# Mutating a minibinder against a DUF3421 domain protein

The starting design was a helical minibinder of 78 residues, modelled with its second and third helices against a patch of strands and loops on its target, a DUF3421 domain-containing protein from Basidiobolus meristosporus CBS 931.73.

Target sequence: MDATKRISVPHPDLKWVPAAGGLIPEGAVQGGREKDGKPQYIARAEYRGGIHLGKAAPHLKGIAIGYDGKEITMPTYEVLCGDAMKVRWLKGEGGRIPQGWLILEGGSEADGKELFIAKTEFGSGEHIGKVGYHLGKGMCFTYDGKEKTTESYHILVHNDAPSL

Starting design: NDEEENARMYRELPRLVHKYAKSIDSDEYDAAFDELIEVLKKFMDFNKGKKDKKAEAYFNAIVRAIAGIEKEYEERRQ

Folding the sequences together gives this model.
Amino acid sequence: MDATKRISVPHPDLKWVPAAGGLIPEGAVQGGREKDGKPQYIARAEYRGGIHLGKAAPHLKGIAIGYDGKEITMPTYEVLCGDAMKVRWLKGEGGRIPQGWLILEGGSEADGKELFIAKTEFGSGEHIGKVGYHLGKGMCFTYDGKEKTTESYHILVHNDAPSL
Amino acid sequence: NDEEENARMYRELPRLVHKYAKSIDSDEYDAAFDELIEVLKKFMDFNKGKKDKKAEAYFNAIVRAIAGIEKEYEERRQ
Repeated sequence: MDATKRISVPHPDLKWVPAAGGLIPEGAVQGGREKDGKPQYIARAEYRGGIHLGKAAPHLKGIAIGYDGKEITMPTYEVLCGDAMKVRWLKGEGGRIPQGWLILEGGSEADGKELFIAKTEFGSGEHIGKVGYHLGKGMCFTYDGKEKTTESYHILVHNDAPSL
Repeated sequence: NDEEENARMYRELPRLVHKYAKSIDSDEYDAAFDELIEVLKKFMDFNKGKKDKKAEAYFNAIVRAIAGIEKEYEERRQ
């Protein structure tokens, strides 16, 4: 895959805001929740040359991402912030990434293969993770200290509905 | 008053970053991190809604300094 070709597109009303220690910047987009209802926020961090998606929350004191079957935690990260009405969760099926939608910018592997923001319902909670064309088992997310996969997930795309 | 509190945080954050950096080989490492995050949270909350680009750039710089200290911490433990 040509590393210079990007499918995902940033949205002008959303930005990745640096944060640390579980701090959640103003305007953070909630992407998930724990079983007990505590909110989780869409976050990304550099890890081993890539930019990987996961979840941040005050009680996590950082970000949690999945990598190589493991849950990785880090104290610094970026949080997706902005107008949540400018994005929507679109259902993906069988690991298939939907055609005809603008996929919101997320992350990438070290070799440049794109990673997109995804969520799934699992264990009575909603969990944030990553999906990409190279990920043959579907979406990757963390649960109970481990990295898990699922073919039933939603991907974050631009919301093309007019505001007028 | 708000100007005094703001000025105090601008002075305190670099001191706490320095304290955190110096704690890398000590039992104070986690406590120094927590103290820095506590003040950084106050700085973030104080500037909420103000659209102050200098404060935003400063916050981002503190986060980068934290990331650098964490990288050095990990390297020493390889």

From helix 2, Phe33 lay against target Gly21 and Pro75, Ile37 covered target Ala20, Gly21 and Leu23, and Leu40, Lys41 and Met44 gathered around that same leucine. In the following loop, Lys48 and Gly49 met target Glu26. From helix 3, Asn60 and Val63 rested on target Pro18, while Ile66, Ala67 and Glu70 lay over target Ala20, Thr76 and Pro75.

All structures and binding changes described here were computed, and none was measured. Each step mutated the binder and compared it with the best design so far, called the reference.

## Step 1. Ile66 to Met

With Ile66 changed to Met, the binder was predicted to outbind the reference. In helix 3, isoleucine had touched target Ala20 and Thr76, whereas methionine kept only Ala20. One turn along, binder Glu70 gained hydrogen bonding to Thr76, including its backbone. The unbranched, flexible methionine may have left room for this polar pairing. Met66 was carried forward.

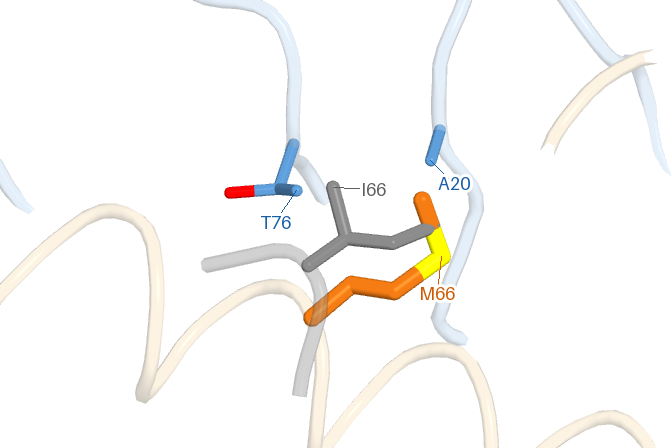
Ile66 to Met beside target Ala20 and Thr76, with the old side chain gray, the new one orange and target residues blue. The close-ups each come from a single predicted structure, whose polar contacts are dashed; the text goes by what most predictions agree on, which may be fewer bonds.

## Step 2. Lys48 to Arg

In the model, mutating Lys48 to Arg made the binder no more or less sticky toward the target. The loop lysine had only grazed target Glu26, and arginine lay more fully against it. However, binder Glu70 lost its hydrogen bond to the backbone of target Thr76, so gain and loss may have cancelled. Lys48 stayed.

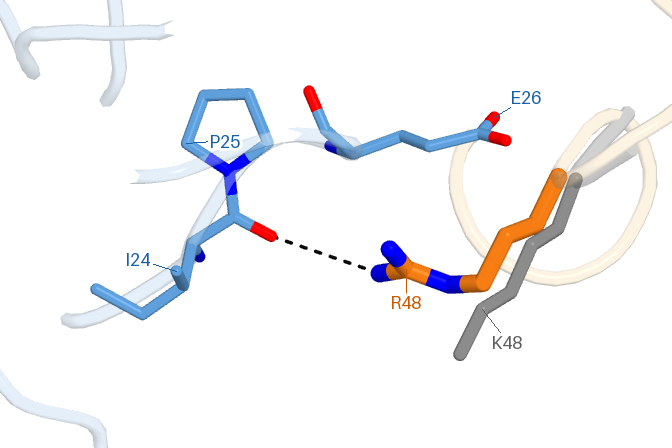
Lys48 to Arg near target Ile24, Pro25 and Glu26.

## Step 3. Lys42 to Glu and Asn60 to Ala

For Lys42 to Glu with Asn60 to Ala, predicted binding improved relative to the reference. Position 42, in helix 2, had no lasting target contact in either form. Position 60, in helix 3, rested on target Pro18 before and after. Alanine favors helices and plausibly suits a nonpolar proline ring better than an amide does, but the two mutations were not tested separately. Both were carried forward.

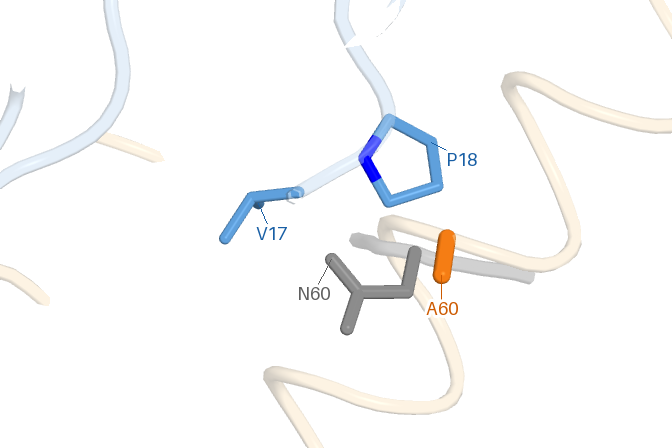
Asn60 to Ala beside target Val17 and Pro18.

## Step 4. Met44 to Ser and Ala60 to Val

With Met44 changed to Ser and Ala60 to Val, the binder was expected to fall far short of the reference. Short serine hardly reached target Leu23, which methionine had covered, while valine still met target Pro18. Binder Phe33 also left target Gly21, and a salt bridge between binder Glu56 and target Lys15 disappeared. Lost packing, crowding by the branched valine, or both could have been responsible. Neither mutation was kept.

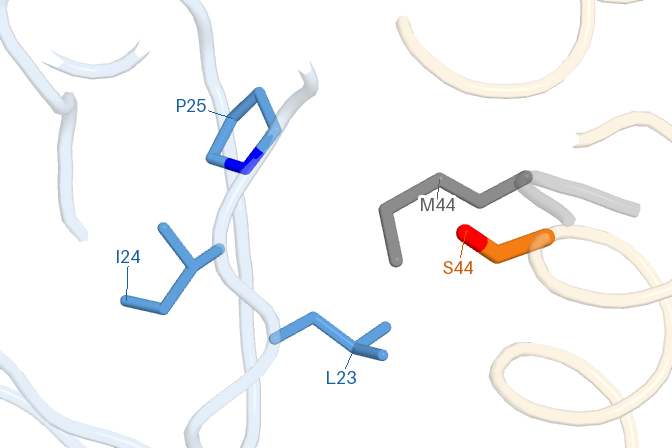
Met44 to Ser near target Leu23, Ile24 and Pro25.

## Step 5. Met44 to Gln

Mutating Met44 to Gln left the modelled binder about as sticky as the reference. Glutamine, similar in length to methionine, traded packing on target Leu23 for a hydrogen bond to the backbone of target Ile24. The salt bridge from binder Glu56 to target Lys15 was lost. The exchange seemed roughly even, and the reference was unchanged.

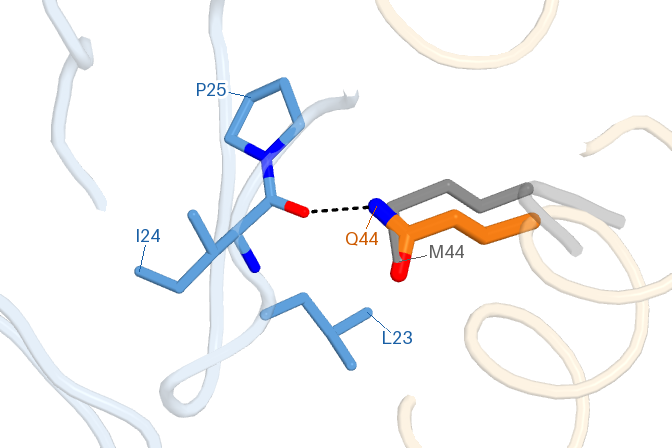
Met44 to Gln near target Leu23, Ile24 and Pro25.

## Step 6. Ile37 to Asp

For Ile37 to Asp, predicted binding deteriorated sharply. Isoleucine had spanned target Ala20, Gly21 and Leu23 from helix 2, and without it the binder could not be placed reliably. Burying a carboxylate against such a nonpolar surface would strip away its water without supplying a countercharge, a likely explanation. Ile37 stayed.

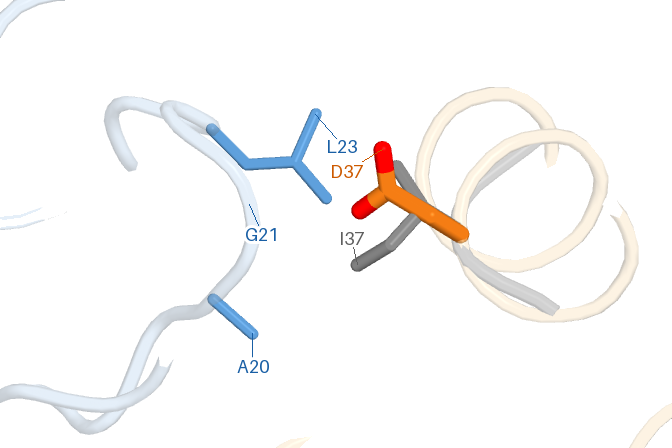
Ile37 to Asp near target Ala20, Gly21 and Leu23, with the variant laid onto the earlier design's pose.

## Step 7. His18 to Asn

With His18 changed to Asn, the binder was predicted to match the reference. This position lay in helix 1, and neither side chain held a contact with the target, so there was probably little to gain or lose. The mutation was not adopted.

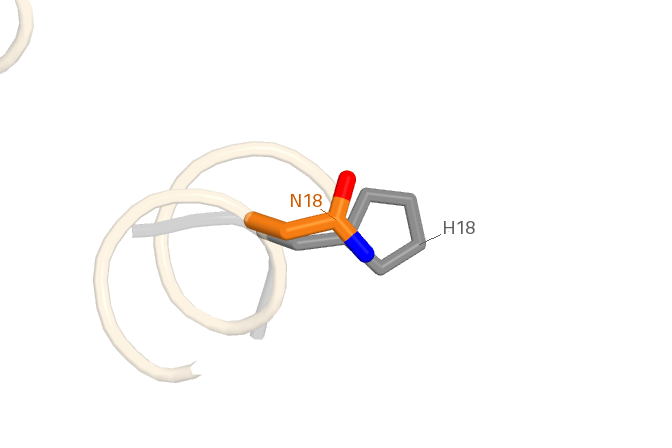
His18 to Asn, with no target residue close enough to be drawn.

## Step 8. Pro14 to Thr and Met44 to Gln

In the calculation, Pro14 to Thr with Met44 to Gln made the binder neither more nor less sticky. Position 14, in helix 1, stayed clear of the target. Gln44 again exchanged packing on target Leu23 for a hydrogen bond to the backbone of target Ile24. The resemblance to step 5 suggested that threonine added little, and the reference stood.

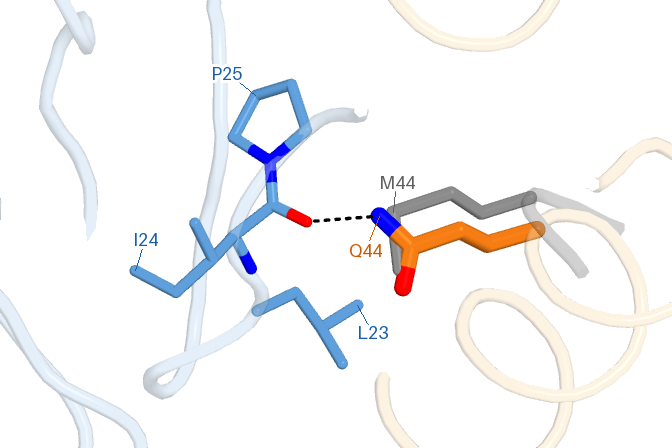
Met44 to Gln, here accompanying Pro14 to Thr, near target Leu23, Ile24 and Pro25.

## Step 9. Ile37 to Ala and Lys41 to Phe

For Ile37 to Ala with Lys41 to Phe, computed binding fell far below that of the reference. Alanine lost target Ala20 and Gly21 and merely brushed target Leu23. Phenylalanine, one turn along helix 2, lay against Leu23 as the lysine had. Together with step 6, this suggested a need for nonpolar bulk at position 37, although Phe41 may have shared the blame. Both were discarded.

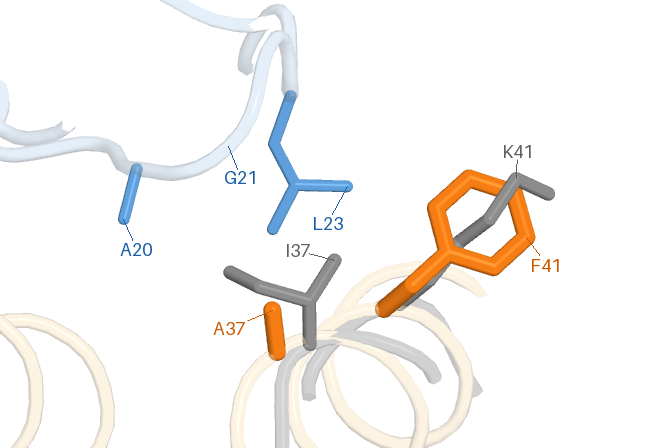
Ile37 to Ala and Lys41 to Phe beside target Ala20, Gly21 and Leu23.

## Step 10. Phe59 to His and Ala60 to Glu

With Phe59 changed to His and Ala60 to Glu, the binder was predicted to underperform the reference by a wide margin. In the reference, these helix 3 neighbors rested on target Leu23 and Pro18, respectively. Neither replacement kept a steady contact, and the binder adopted a different pose. Polar side chains probably suited these nonpolar partners poorly. The pair was dropped.

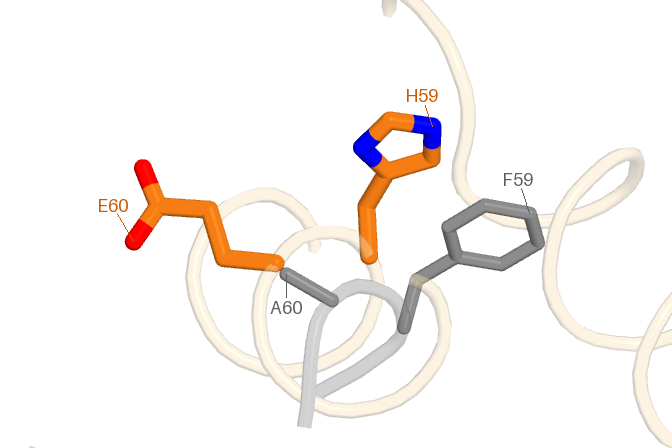
Phe59 to His and Ala60 to Glu, with the old binder laid onto the new pose and no target residue close enough to be drawn.

## Step 11. Phe33 to Asp and Glu70 to Pro

Phe33 to Asp with Glu70 to Pro rendered the modelled binder far less sticky. Aspartate lost the aromatic ring's contacts with target Gly21 and Pro75. Glu70 had touched Pro75 and hydrogen-bonded to target Thr76, whereas proline met target Arg48 and Gly49 in an altered pose. Proline cannot reproduce that hydrogen bond and tends to distort helices, so either mutation could have dislodged the binder. Neither was retained.

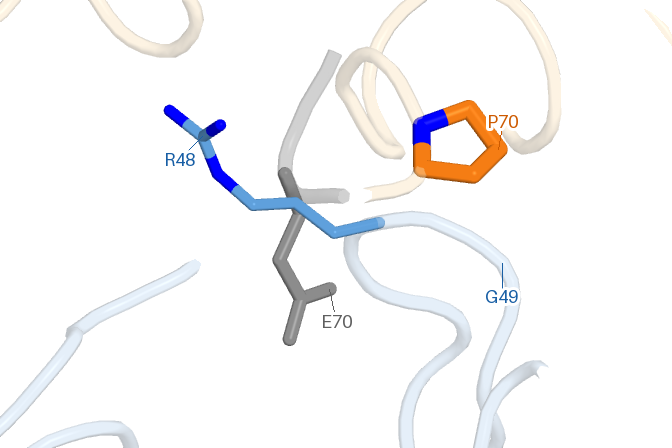
Glu70 to Pro near target Arg48 and Gly49, with the old binder laid onto the new pose.

## Step 12. Leu40 to Tyr and Val63 to Ile

For Leu40 to Tyr with Val63 to Ile, predicted binding worsened greatly. Tyrosine still lay on target Leu23. Isoleucine kept valine's contacts with target Pro18, Ala19 and Ala20 and, along with binder Glu70, now pressed on target Thr76. Yet binder Phe59 lost Leu23, Met66 lost Ala20, and Ala67 lost Thr76. The added bulk may have propped neighboring side chains off the surface. The reference stood.

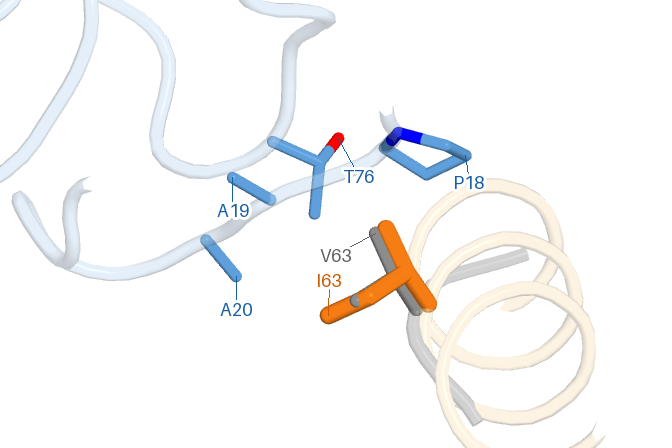
Val63 to Ile beside target Pro18, Ala19, Ala20 and Thr76.

## Step 13. Arg64 to Ala and Met66 to Leu

With Arg64 changed to Ala and Met66 to Leu, the binder was expected to trail the reference badly. Arginine's faint contact with target Pro18 vanished. Leucine only skimmed target Ala20 and Thr76, although binder Val63 gained contact with Thr76. A branched side chain may have fitted position 66 less well, but these modest shifts did not fully explain so large a drop. Both mutations were set aside.

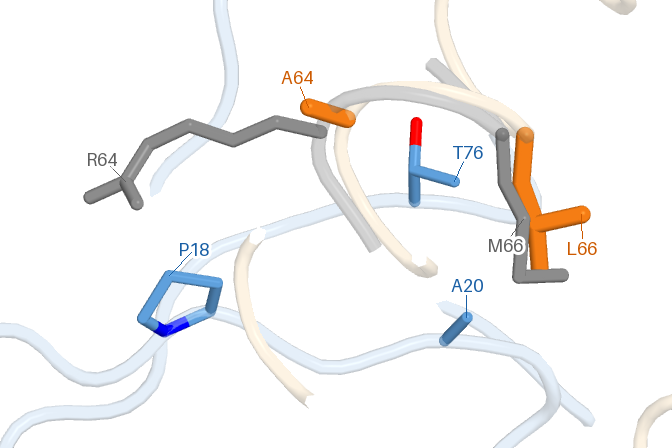
Arg64 to Ala and Met66 to Leu near target Pro18, Ala20 and Thr76.

## Step 14. Phe59 to Gln and Arg64 to Leu

In the model, Phe59 to Gln with Arg64 to Leu made the binder much less sticky. Phenylalanine had rested on target Leu23 and arginine had grazed target Pro18, but the variant had no dependable placement. Losing the aromatic ring would fit step 10, while losing the arginine would fit step 13, so the cause remained open. Neither mutation was kept.

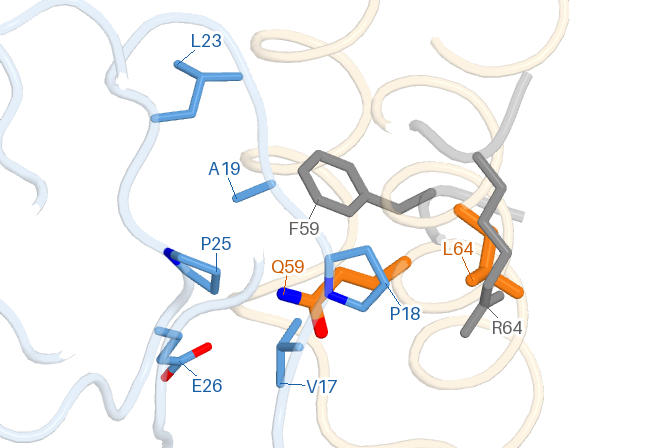
Phe59 to Gln and Arg64 to Leu near target Pro18, Ala19 and Leu23, with the variant laid onto the earlier design's pose.

## Step 15. Ala60 to Asp and Met66 to Ile

For Ala60 to Asp with Met66 to Ile, computed binding deteriorated steeply. Aspartate remained on target Pro18, placing a charge against a nonpolar ring. Isoleucine touched target Thr76 instead of Ala20, and binder Glu70 lost its hydrogen bond to Thr76. This mirrored step 1 and supported the idea that isoleucine obstructed that bond, though aspartate may have added to the cost. The reference was unchanged.

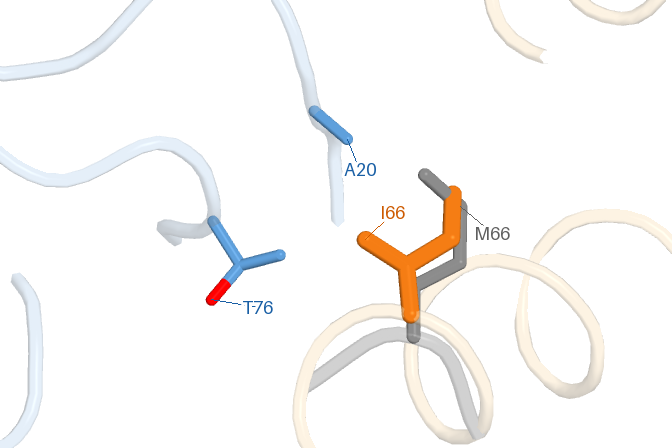
Met66 to Ile beside target Ala20 and Thr76.

## Step 16. Met44 to Gln and Glu75 to Arg

With Met44 changed to Gln and Glu75 to Arg, the binder was predicted to outbind the reference. Gln44 once more gave up target Leu23 and hydrogen-bonded to the backbone of target Ile24. Because that mutation alone had been neutral in step 5, the difference pointed to Arg75, at least alongside Gln44. Binder position 75, late in helix 3, had no steady target contact in either form, so the contacts did not explain the gain. Both mutations were carried forward.

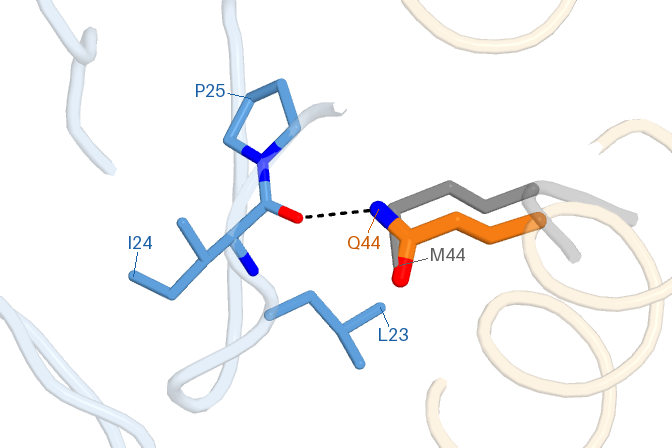
Met44 to Gln, here accompanying Glu75 to Arg, near target Leu23, Ile24 and Pro25.

## The final design

The best design came from step 16 and differed from the start by Glu42, Gln44, Ala60, Met66 and Arg75. It was predicted to bind far better than the starting design, with a confidently modelled interface.

Final design: NDEEENARMYRELPRLVHKYAKSIDSDEYDAAFDELIEVLKEFQDFNKGKKDKKAEAYFAAIVRAMAGIEKEYERRRQ

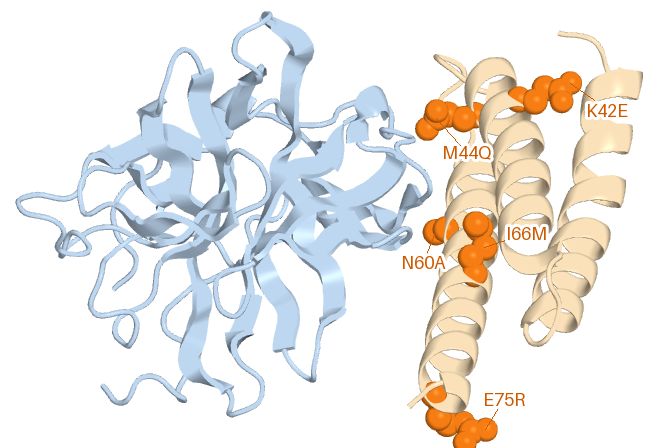
The whole final complex, with the target pale blue, the binder pale orange and side chains that differ from the start as orange spheres.

## What the target wants from a binder

The predictions favored close nonpolar packing over the target stretch from Pro18 to Leu23. The clearest need was a substantial hydrophobic side chain at binder position 37. Around it, the favored arrangement placed aromatic Phe33 on target Gly21 and Pro75, Leu40 and Phe59 on target Leu23, small Ala60 and compact Val63 on target Pro18, and flexible Met66 on target Ala20. Apart from positions 37 and 66, these preferences rested on paired mutations and were less certain.

Polar contacts bordered this patch in the final model. Binder Glu70 hydrogen-bonded to target Thr76, and the Gly49 backbone to target Glu26, while binder Glu56 and Lys71 formed salt bridges with target Lys15 and Glu46. Position 44 accepted either methionine for packing or glutamine for reaching the target backbone.

The predictions argued against an acidic residue at position 37 and, more tentatively, against acids at 33 or 60, polar replacements for Phe59, loss of Arg64, extra bulk at 40 and 63, branching at 66, and proline at 70. They favored side chains sized to cover the nonpolar patch without crowding their neighbors, with charges kept to its rim.